Swapping side chains on a nanobody against a Cytophagales glutaredoxin

The starting design is a nanobody (VHH) modelled against the helical face of a glutaredoxin from Cytophagales. All structures and binding outcomes here are computed rather than measured.

Target sequence: MRVHPSELYFYHSSAQSNDKQTKAYAKSLTKFVNEIDVINEPITATKWNEILGMLELRPKDLLNRSHPDYQNQIAGKDWDDEGWINILVKFPHLISSPIAIYKNKAVFCKTPTDILKLD

Starting nanobody: QVQLQESGGGLVQPGGSLRLSCAASGRITGLVSWSWFRQAPGKEREFVAVARVKGGRTFYADSVQGRFTVSRDDAKNTVYLQMNSLKPEDTAVYYCAIVLWGSGNYLYQYWGQGTQVTVSS

Modelled complex:
Amino acid sequence: MRVHPSELYFYHSSAQSNDKQTKAYAKSLTKFVNEIDVINEPITATKWNEILGMLELRPKDLLNRSHPDYQNQIAGKDWDDEGWINILVKFPHLISSPIAIYKNKAVFCKTPTDILKLD
Amino acid sequence: QVQLQESGGGLVQPGGSLRLSCAASGRITGLVSWSWFRQAPGKEREFVAVARVKGGRTFYADSVQGRFTVSRDDAKNTVYLQMNSLKPEDTAVYYCAIVLWGSGNYLYQYWGQGTQVTVSS
Repeated sequence: MRVHPSELYFYHSSAQSNDKQTKAYAKSLTKFVNEIDVINEPITATKWNEILGMLELRPKDLLNRSHPDYQNQIAGKDWDDEGWINILVKFPHLISSPIAIYKNKAVFCKTPTDILKLD
Repeated sequence: QVQLQESGGGLVQPGGSLRLSCAASGRITGLVSWSWFRQAPGKEREFVAVARVKGGRTFYADSVQGRFTVSRDDAKNTVYLQMNSLKPEDTAVYYCAIVLWGSGNYLYQYWGQGTQVTVSS
């Protein structure tokens, strides 16, 4: 995928949170903010692997583990690496916080100000 | 820690102007950004403006773009909000916020107590 050097990619789940403050901070970094709702624009396994590599996080770290779908279908099972990626593809509504990618750096925005780490 | 003191609020007629100030005191290291938020009666707190330290970039909410200007005086650890062409819908408590780098590569946000701005005839 060709990436414009001044574009910020803002991945969020419309099922999980109000991201208005995080988006405002994103727009303070660049005027070119590309918002992606992972519910409406599915992310491929290949793309998830790229994102996780940049974040240096495990798939489990991105998920709302208190959600019934996590507890009923994911928790307590022994998933291999490929299985965990497939969970992200199948359950995008479980992504608990926005993911921002800017200038080849990524951050998982547990709080609105986390996105400023991309500065 | 860090204390923020807002000032400059008051009563003003529509079309008028006010200049808000926010001075930070205490241990100010690793400064990332200054922000202004506001909260009108019966509404959620909303973003108004941000000034980043690195690169000097500013950003404004659509509702204030072109009327409000954020500026900084780094020597005084102070941020300003110049509010022009004020409207009744600008009536709110205005809050200053600061973001600092802390130890362990964490960001910390601090809030002021707020200053009342009232726009009415």

Numbering runs sequentially along each chain, without an antibody scheme. The binder's framework residues Phe37 and Phe47 rest on target Gln21 and Ala24. In CDR2, Val50 and Phe59 cover the same helix, Arg52 and Arg57 hydrogen bond to its backbone, and Arg52 forms a salt bridge with target Asp119. Val32 in CDR1 and Val99, Trp101 and Leu107 in CDR3 cover target Thr113, Leu116 and Lys117, while binder Gln109 hydrogen bonds to target Tyr25.

Each candidate carries swaps in the binder and is compared with the current lead, initially this design.

1. It seems that p.Ser33Asp, placed in the current lead, is very unfavorable to predicted binding. This CDR1 serine only grazes target Tyr25 and Leu116, and with aspartate there is no reliable pose. A charge beside those largely nonpolar side chains is probably costly to bury.

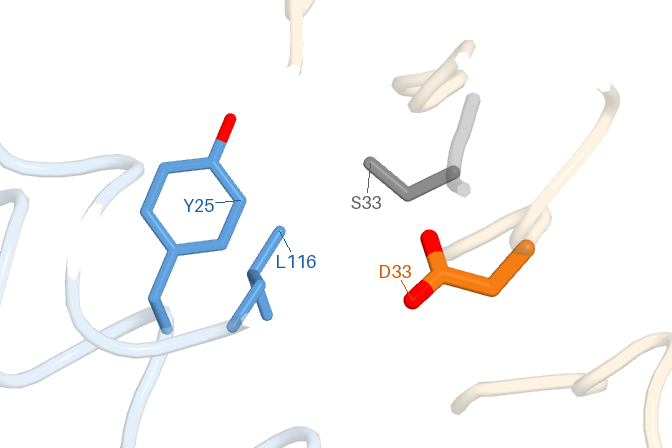
The p.Ser33Asp swap near target Tyr25 and Leu116, with the old side chain gray, the new one orange and target residues blue. Each close-up shows one of several predicted models, with close polar atoms joined by dashes; some don't hold up in repeat predictions, and the text doesn't count them.

2. As a result of p.Arg57Gln/p.Leu107Ile, predicted affinity roughly holds. Arg57 bonds to the backbone of target Lys27 and lies against Ser28, Thr30 and Lys31, whereas glutamine makes no lasting contact. Ile107 keeps leucine's contacts with target Leu116 and Lys117 and adds Thr113. Either the arginine matters little or the swaps offset each other. The lead stays.

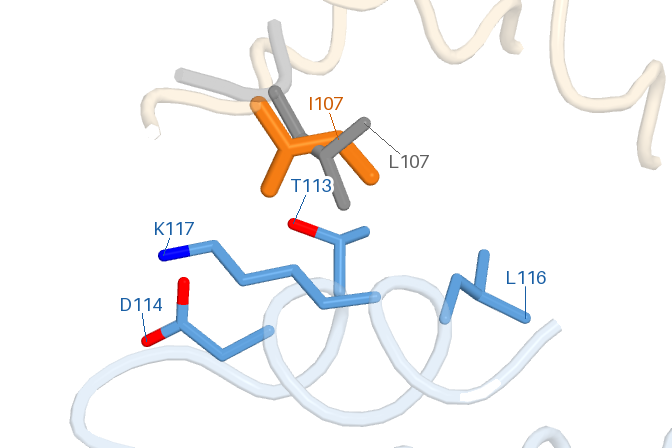
The p.Leu107Ile swap with target Thr113, Asp114, Leu116 and Lys117.

3. The binder is altered by p.Leu107Met, and its modelled grip stays about as it was. Methionine also adds target Thr113 to Leu116 and Lys117, suggesting that flexible or branched hydrophobic chains both fit. Elsewhere, gains such as a salt bridge from binder Glu44 to target Lys20 come with lost contacts at binder Val50 and Arg57. The swap is not kept.

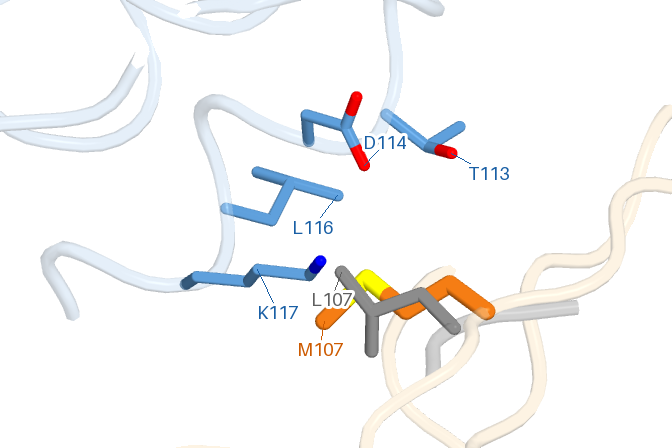
The p.Leu107Met swap with target Thr113, Asp114, Leu116 and Lys117.

4. The pair p.Lys54His/p.Arg57Ser appears highly unfavorable to predicted binding. In the lead, Lys54 lies against target Asp119 and Arg57 reaches the end of the target helix. The candidate has no dependable pose. Shortening both side chains and shedding positive charge near Asp119 may be responsible, but their effects cannot be separated.

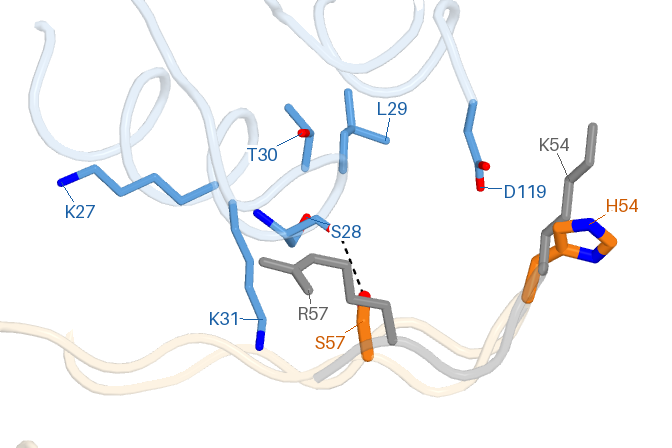
The p.Lys54His/p.Arg57Ser swaps with target Lys27 through Lys31 and Asp119.

5. With p.Phe59Asp/p.Val99Gly, predicted affinity falls sharply. Phe59 covers target Ala24 and Lys27, and Val99 covers target Thr113 and Leu116. The candidate does not dock convincingly, plausibly because it gives up nonpolar packing on both sides of the site at once.

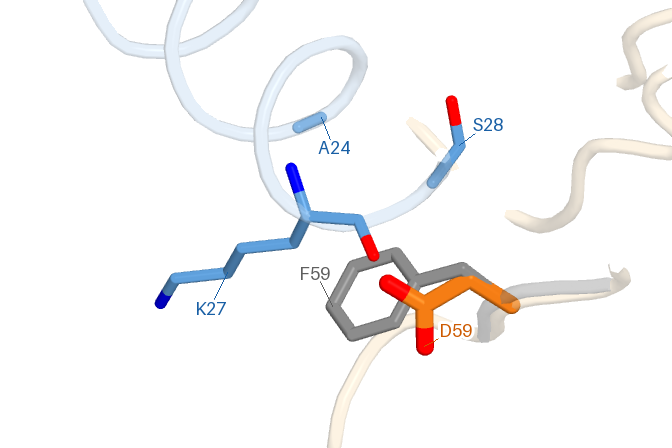
The p.Phe59Asp swap, overlaid on the earlier pose, with target Ala24, Lys27 and Ser28.

6. The binder takes p.Ser33Asp/p.Gln109Met, and its modelled grip is much looser, with no trustworthy pose. Gln109 touches target Thr113 and hydrogen bonds to Tyr25, a bond methionine is poorly equipped to replace. However, Asp33 is already very damaging alone, so this says little about methionine.

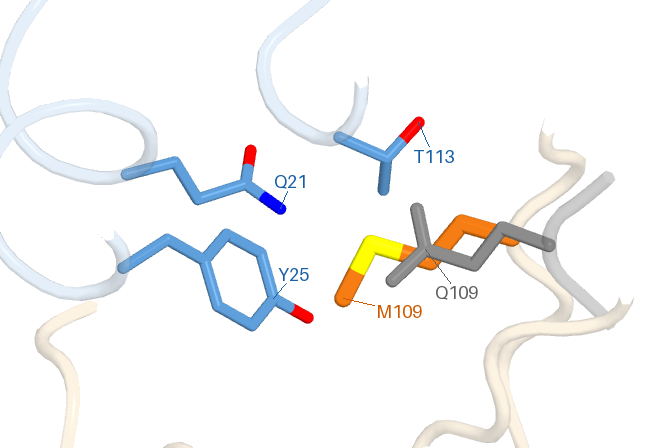
The p.Gln109Met swap with target Gln21, Tyr25 and Thr113.

7. It seems that p.Ser35Ile/p.Phe59Tyr is strongly unfavorable to predicted binding. Ser35 just brushes target Tyr25, while Phe59 rests on target Ala24 and Lys27. No clear pose emerges. Tyrosine preserves the ring, whereas isoleucine replaces a small hydroxyl side chain with branched bulk, so position 35 is the likelier cause, though neither is isolated here.

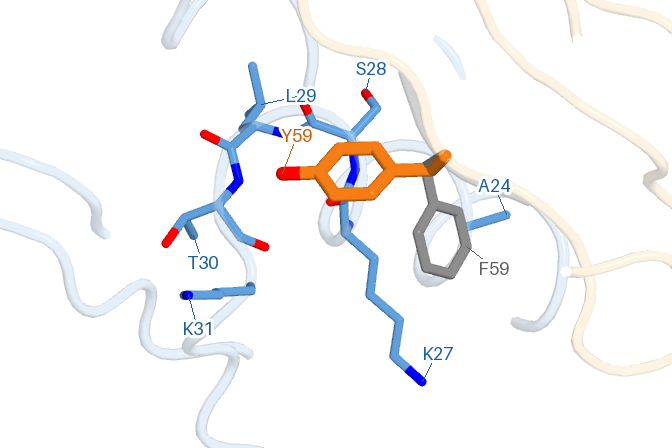
The p.Phe59Tyr swap, overlaid on the earlier pose, with target Ala24 and Lys27 through Lys31.

8. As a result of p.Ser35Arg/p.Arg57Tyr, computed affinity drops steeply and the pose becomes uncertain. A long, charged side chain replaces the serine beside target Tyr25, and a rigid ring replaces the arginine that bonds to the backbone of target Lys27. Either could interfere.

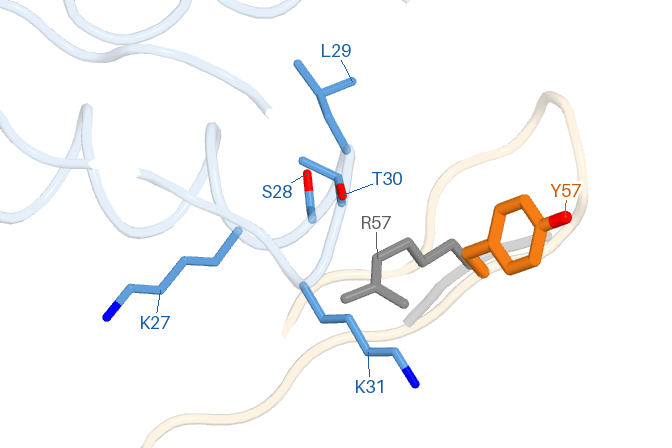
The p.Arg57Tyr swap, overlaid on the earlier pose, with target Lys27 through Lys31.

9. The binder is altered by p.Val32Ile/p.Arg52Asp, which greatly weakens its predicted grip. Val32 sits on target Leu116, and Arg52 spans target Ser28 and Leu29 while pairing with Asp119. The candidate finds no reliable placement. Aspartate could turn that attraction into repulsion, although the larger isoleucine may also contribute.

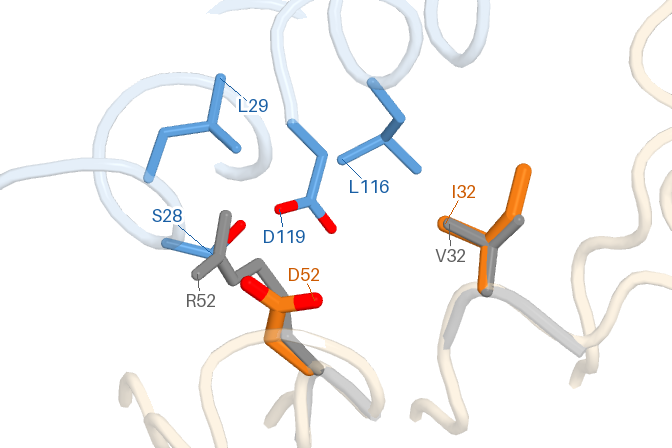
The p.Val32Ile/p.Arg52Asp swaps, overlaid on the earlier pose, with target Ser28, Leu29, Leu116 and Asp119.

10. Placed in the current lead, p.Val32Pro looks very unfavorable to predicted binding. Valine packs against target Leu116, but the proline version has no credible pose. Proline is also nonpolar, so the difficulty may be its shape or the restriction it puts on the CDR1 backbone.

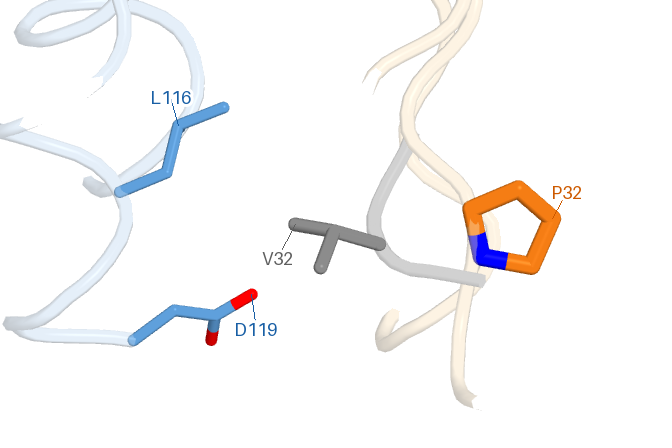
The p.Val32Pro swap with target Leu116 and Asp119.

11. Following p.Ser35Met, expected affinity decreases sharply. Serine's light touch on target Tyr25 gives way to an unresolved pose. This single swap shows that position 35 is sensitive by itself. Together with the isoleucine and arginine candidates, it suggests a snug spot suited to serine's size and hydroxyl.

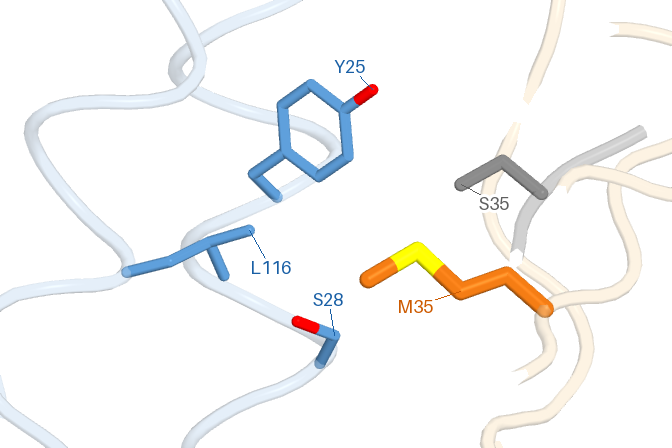
The p.Ser35Met swap with target Tyr25, Ser28 and Leu116.

12. The binder receives p.Leu107Tyr, and its modelled grip loosens greatly. Leucine lies across target Leu116 and Lys117, while tyrosine yields no dependable pose. Since isoleucine and methionine are tolerated, this spot probably accepts a medium aliphatic chain more readily than a broad, rigid ring.

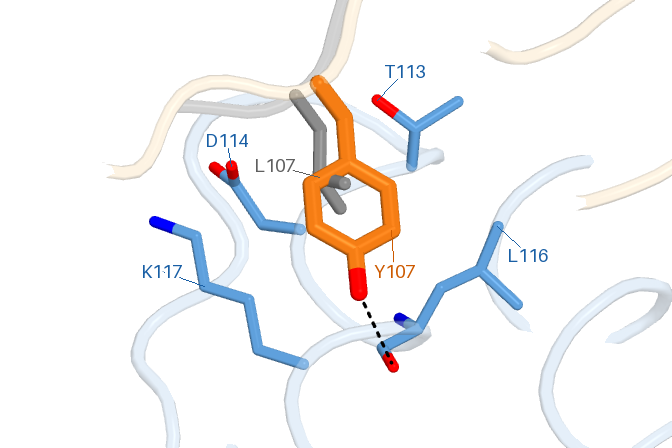
The p.Leu107Tyr swap with target Thr113, Asp114, Leu116 and Lys117.

13. It seems that p.Arg52Leu/p.Phe59Tyr is favorable to predicted binding. Leu52 still packs against target Ser28 and Leu29, but gives up the backbone hydrogen bond and the Asp119 salt bridge. Tyr59 keeps target Ala24 and Lys27 and adds Ser28. Binder Arg57 also loses its bond to target Lys27 and its contact with Lys31. Nonpolar packing may serve better here than polar bonds that compete with water, though neither swap can be credited alone. Tyr59 is evidently acceptable, which points further toward Ile35 in candidate 7. This becomes the current lead.

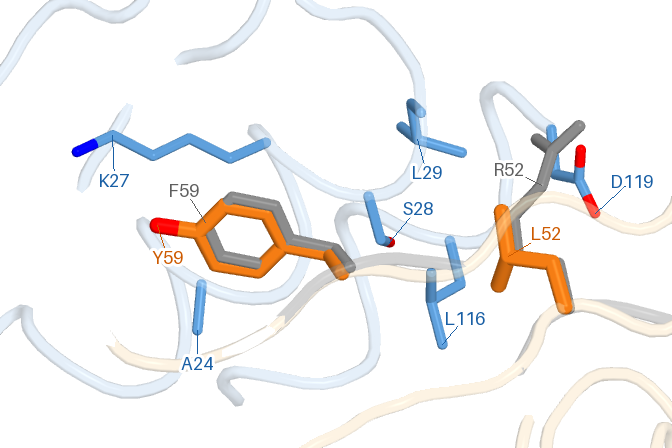
The p.Arg52Leu/p.Phe59Tyr swaps with target Ala24, Lys27, Ser28, Leu29, Leu116 and Asp119.

14. As a result of p.Ser33Ala, predicted affinity increases. Serine grazes target Tyr25 and Leu116, and alanine grazes only Leu116. The gains are elsewhere: binder Ser35 and Phe37 now pack against target Tyr25, and Leu107 reaches target Thr113. A small nonpolar residue may let the surfaces settle closer, which also fits the result with aspartate. Ala33 is carried forward.

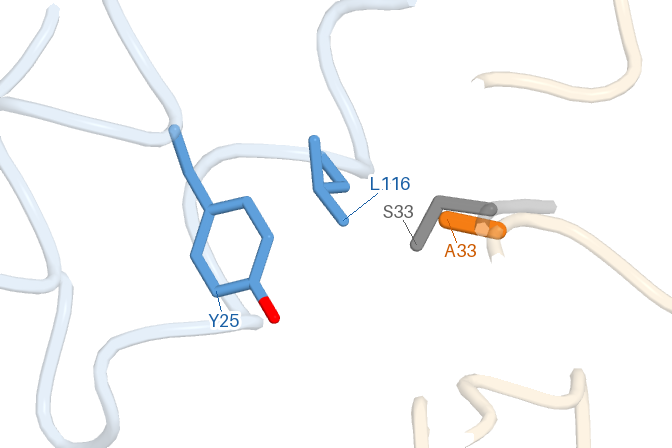
The p.Ser33Ala swap with target Tyr25 and Leu116.

15. The binder is altered by p.Asn105Trp/p.Tyr108Asn, leaving its predicted grip essentially unchanged. Asn105 only skims target Lys117, and Trp105 makes a backbone hydrogen bond to it, which needs no particular side chain. Position 108 has no persistent target contact either way. Both side chains seem peripheral, and the lead stays.

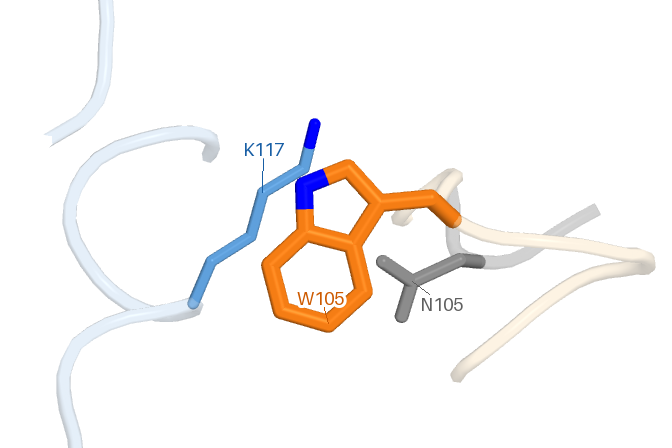
The p.Asn105Trp swap with target Lys117.

16. In the current lead, p.Ser35Gly/p.Leu107Gln appears strongly unfavorable to predicted binding. By now Ser35 both packs against and hydrogen bonds to target Tyr25, and Leu107 covers target Thr113, Leu116 and Lys117. The candidate cannot be placed with confidence. It removes a hydroxyl and makes a hydrophobic contact polar, and either might be costly.

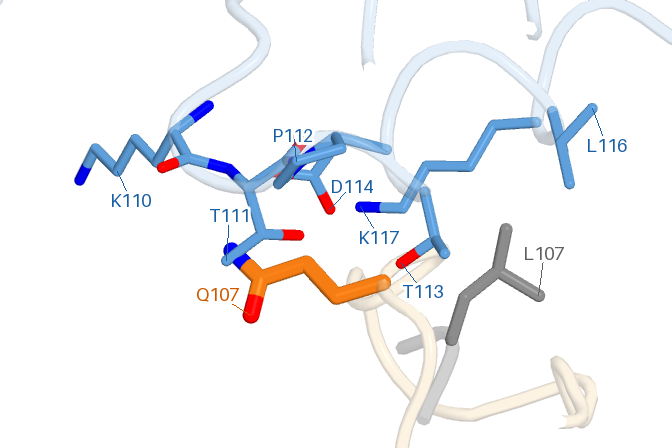
The p.Leu107Gln swap, overlaid on the earlier pose, with target Lys110 through Asp114, Leu116 and Lys117.

17. With p.Ser35Gly alone, computed affinity again falls steeply, with no reliable pose. Glycine cannot supply serine's packing or side-chain hydrogen bond to target Tyr25, so smallness is apparently not enough. This swap could account for the previous result, leaving the effect of Gln107 unknown.

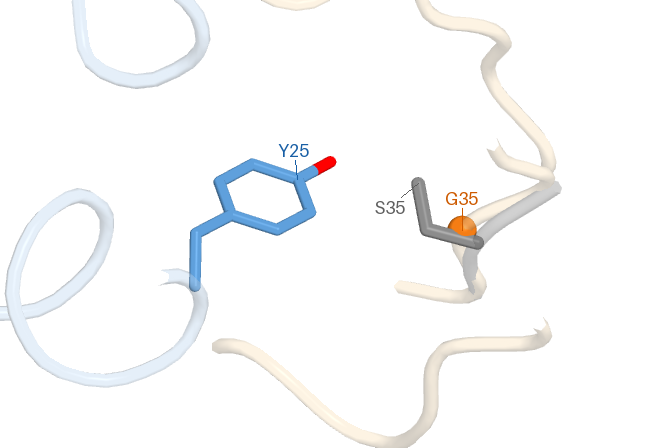
The p.Ser35Gly swap, overlaid on the earlier pose, with target Tyr25.

18. The binder is altered by p.Tyr106Thr/p.Gln109Arg, and its predicted grip tightens. Tyr106 barely reaches target Lys117, and threonine makes no lasting contact. Arg109 keeps glutamine's bond to target Tyr25 and its packing on Thr113, and adds a hydrogen bond to Gln21. Binder Asn105 gains a backbone bond to target Lys117, while Leu107 loses Thr113. Arginine's reach and multiple donors offer a plausible explanation, but the swaps are only tested together. Both are kept.

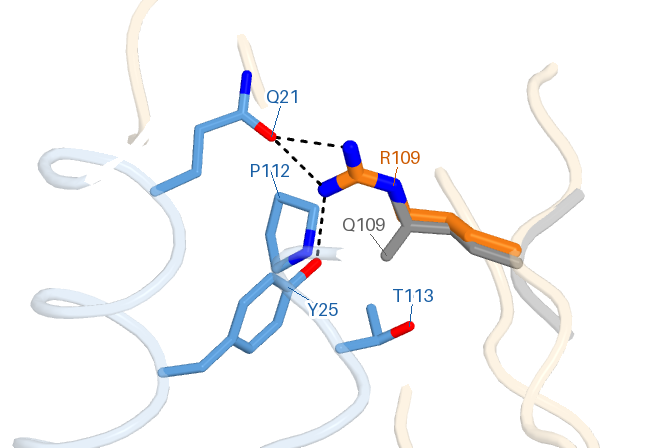
The p.Gln109Arg swap with target Gln21, Tyr25, Pro112 and Thr113.

The best design overall is candidate 18, carrying p.Ser33Ala/p.Arg52Leu/p.Phe59Tyr/p.Tyr106Thr/p.Gln109Arg. It is predicted to bind far better than the start, with a confidently modelled interface.

Final nanobody: QVQLQESGGGLVQPGGSLRLSCAASGRITGLVAWSWFRQAPGKEREFVAVALVKGGRTYYADSVQGRFTVSRDDAKNTVYLQMNSLKPEDTAVYYCAIVLWGSGNTLYRYWGQGTQVTVSS

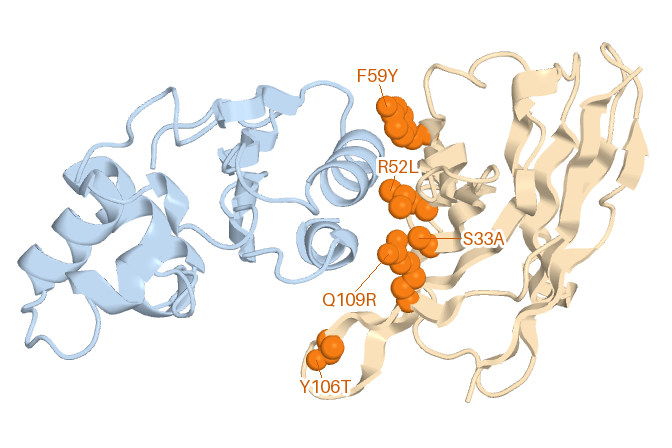
The whole final complex, with the target pale blue, the binder pale orange and side chains that differ from the start as orange spheres.

Around target Tyr25, the predictions favor close packing with well-placed hydrogen bonds. That means serine at binder position 35, Phe37 and Val50 alongside it, and a long donor such as Arg109 that also reaches target Gln21. Farther along that helix, they favor Phe47 on target Ala24, and Leu52 with Tyr59 around Ser28. The original salt bridge from position 52 is dispensable in that pairing.

Over target Thr113, Leu116 and Lys117, the models favor nonpolar cover from binder Val32, Val99, Trp101 and a medium aliphatic residue at 107, with alanine at 33. Binder positions 105 and 108 look more permissive.

The predictions argue most directly against aspartate at 33, proline at 32, tyrosine at 107, and either enlarging or removing the side chain at 35. Aspartate at 52 or 59, glycine at 99 and shortening 54 and 57 together also look risky, though that evidence comes only from paired swaps.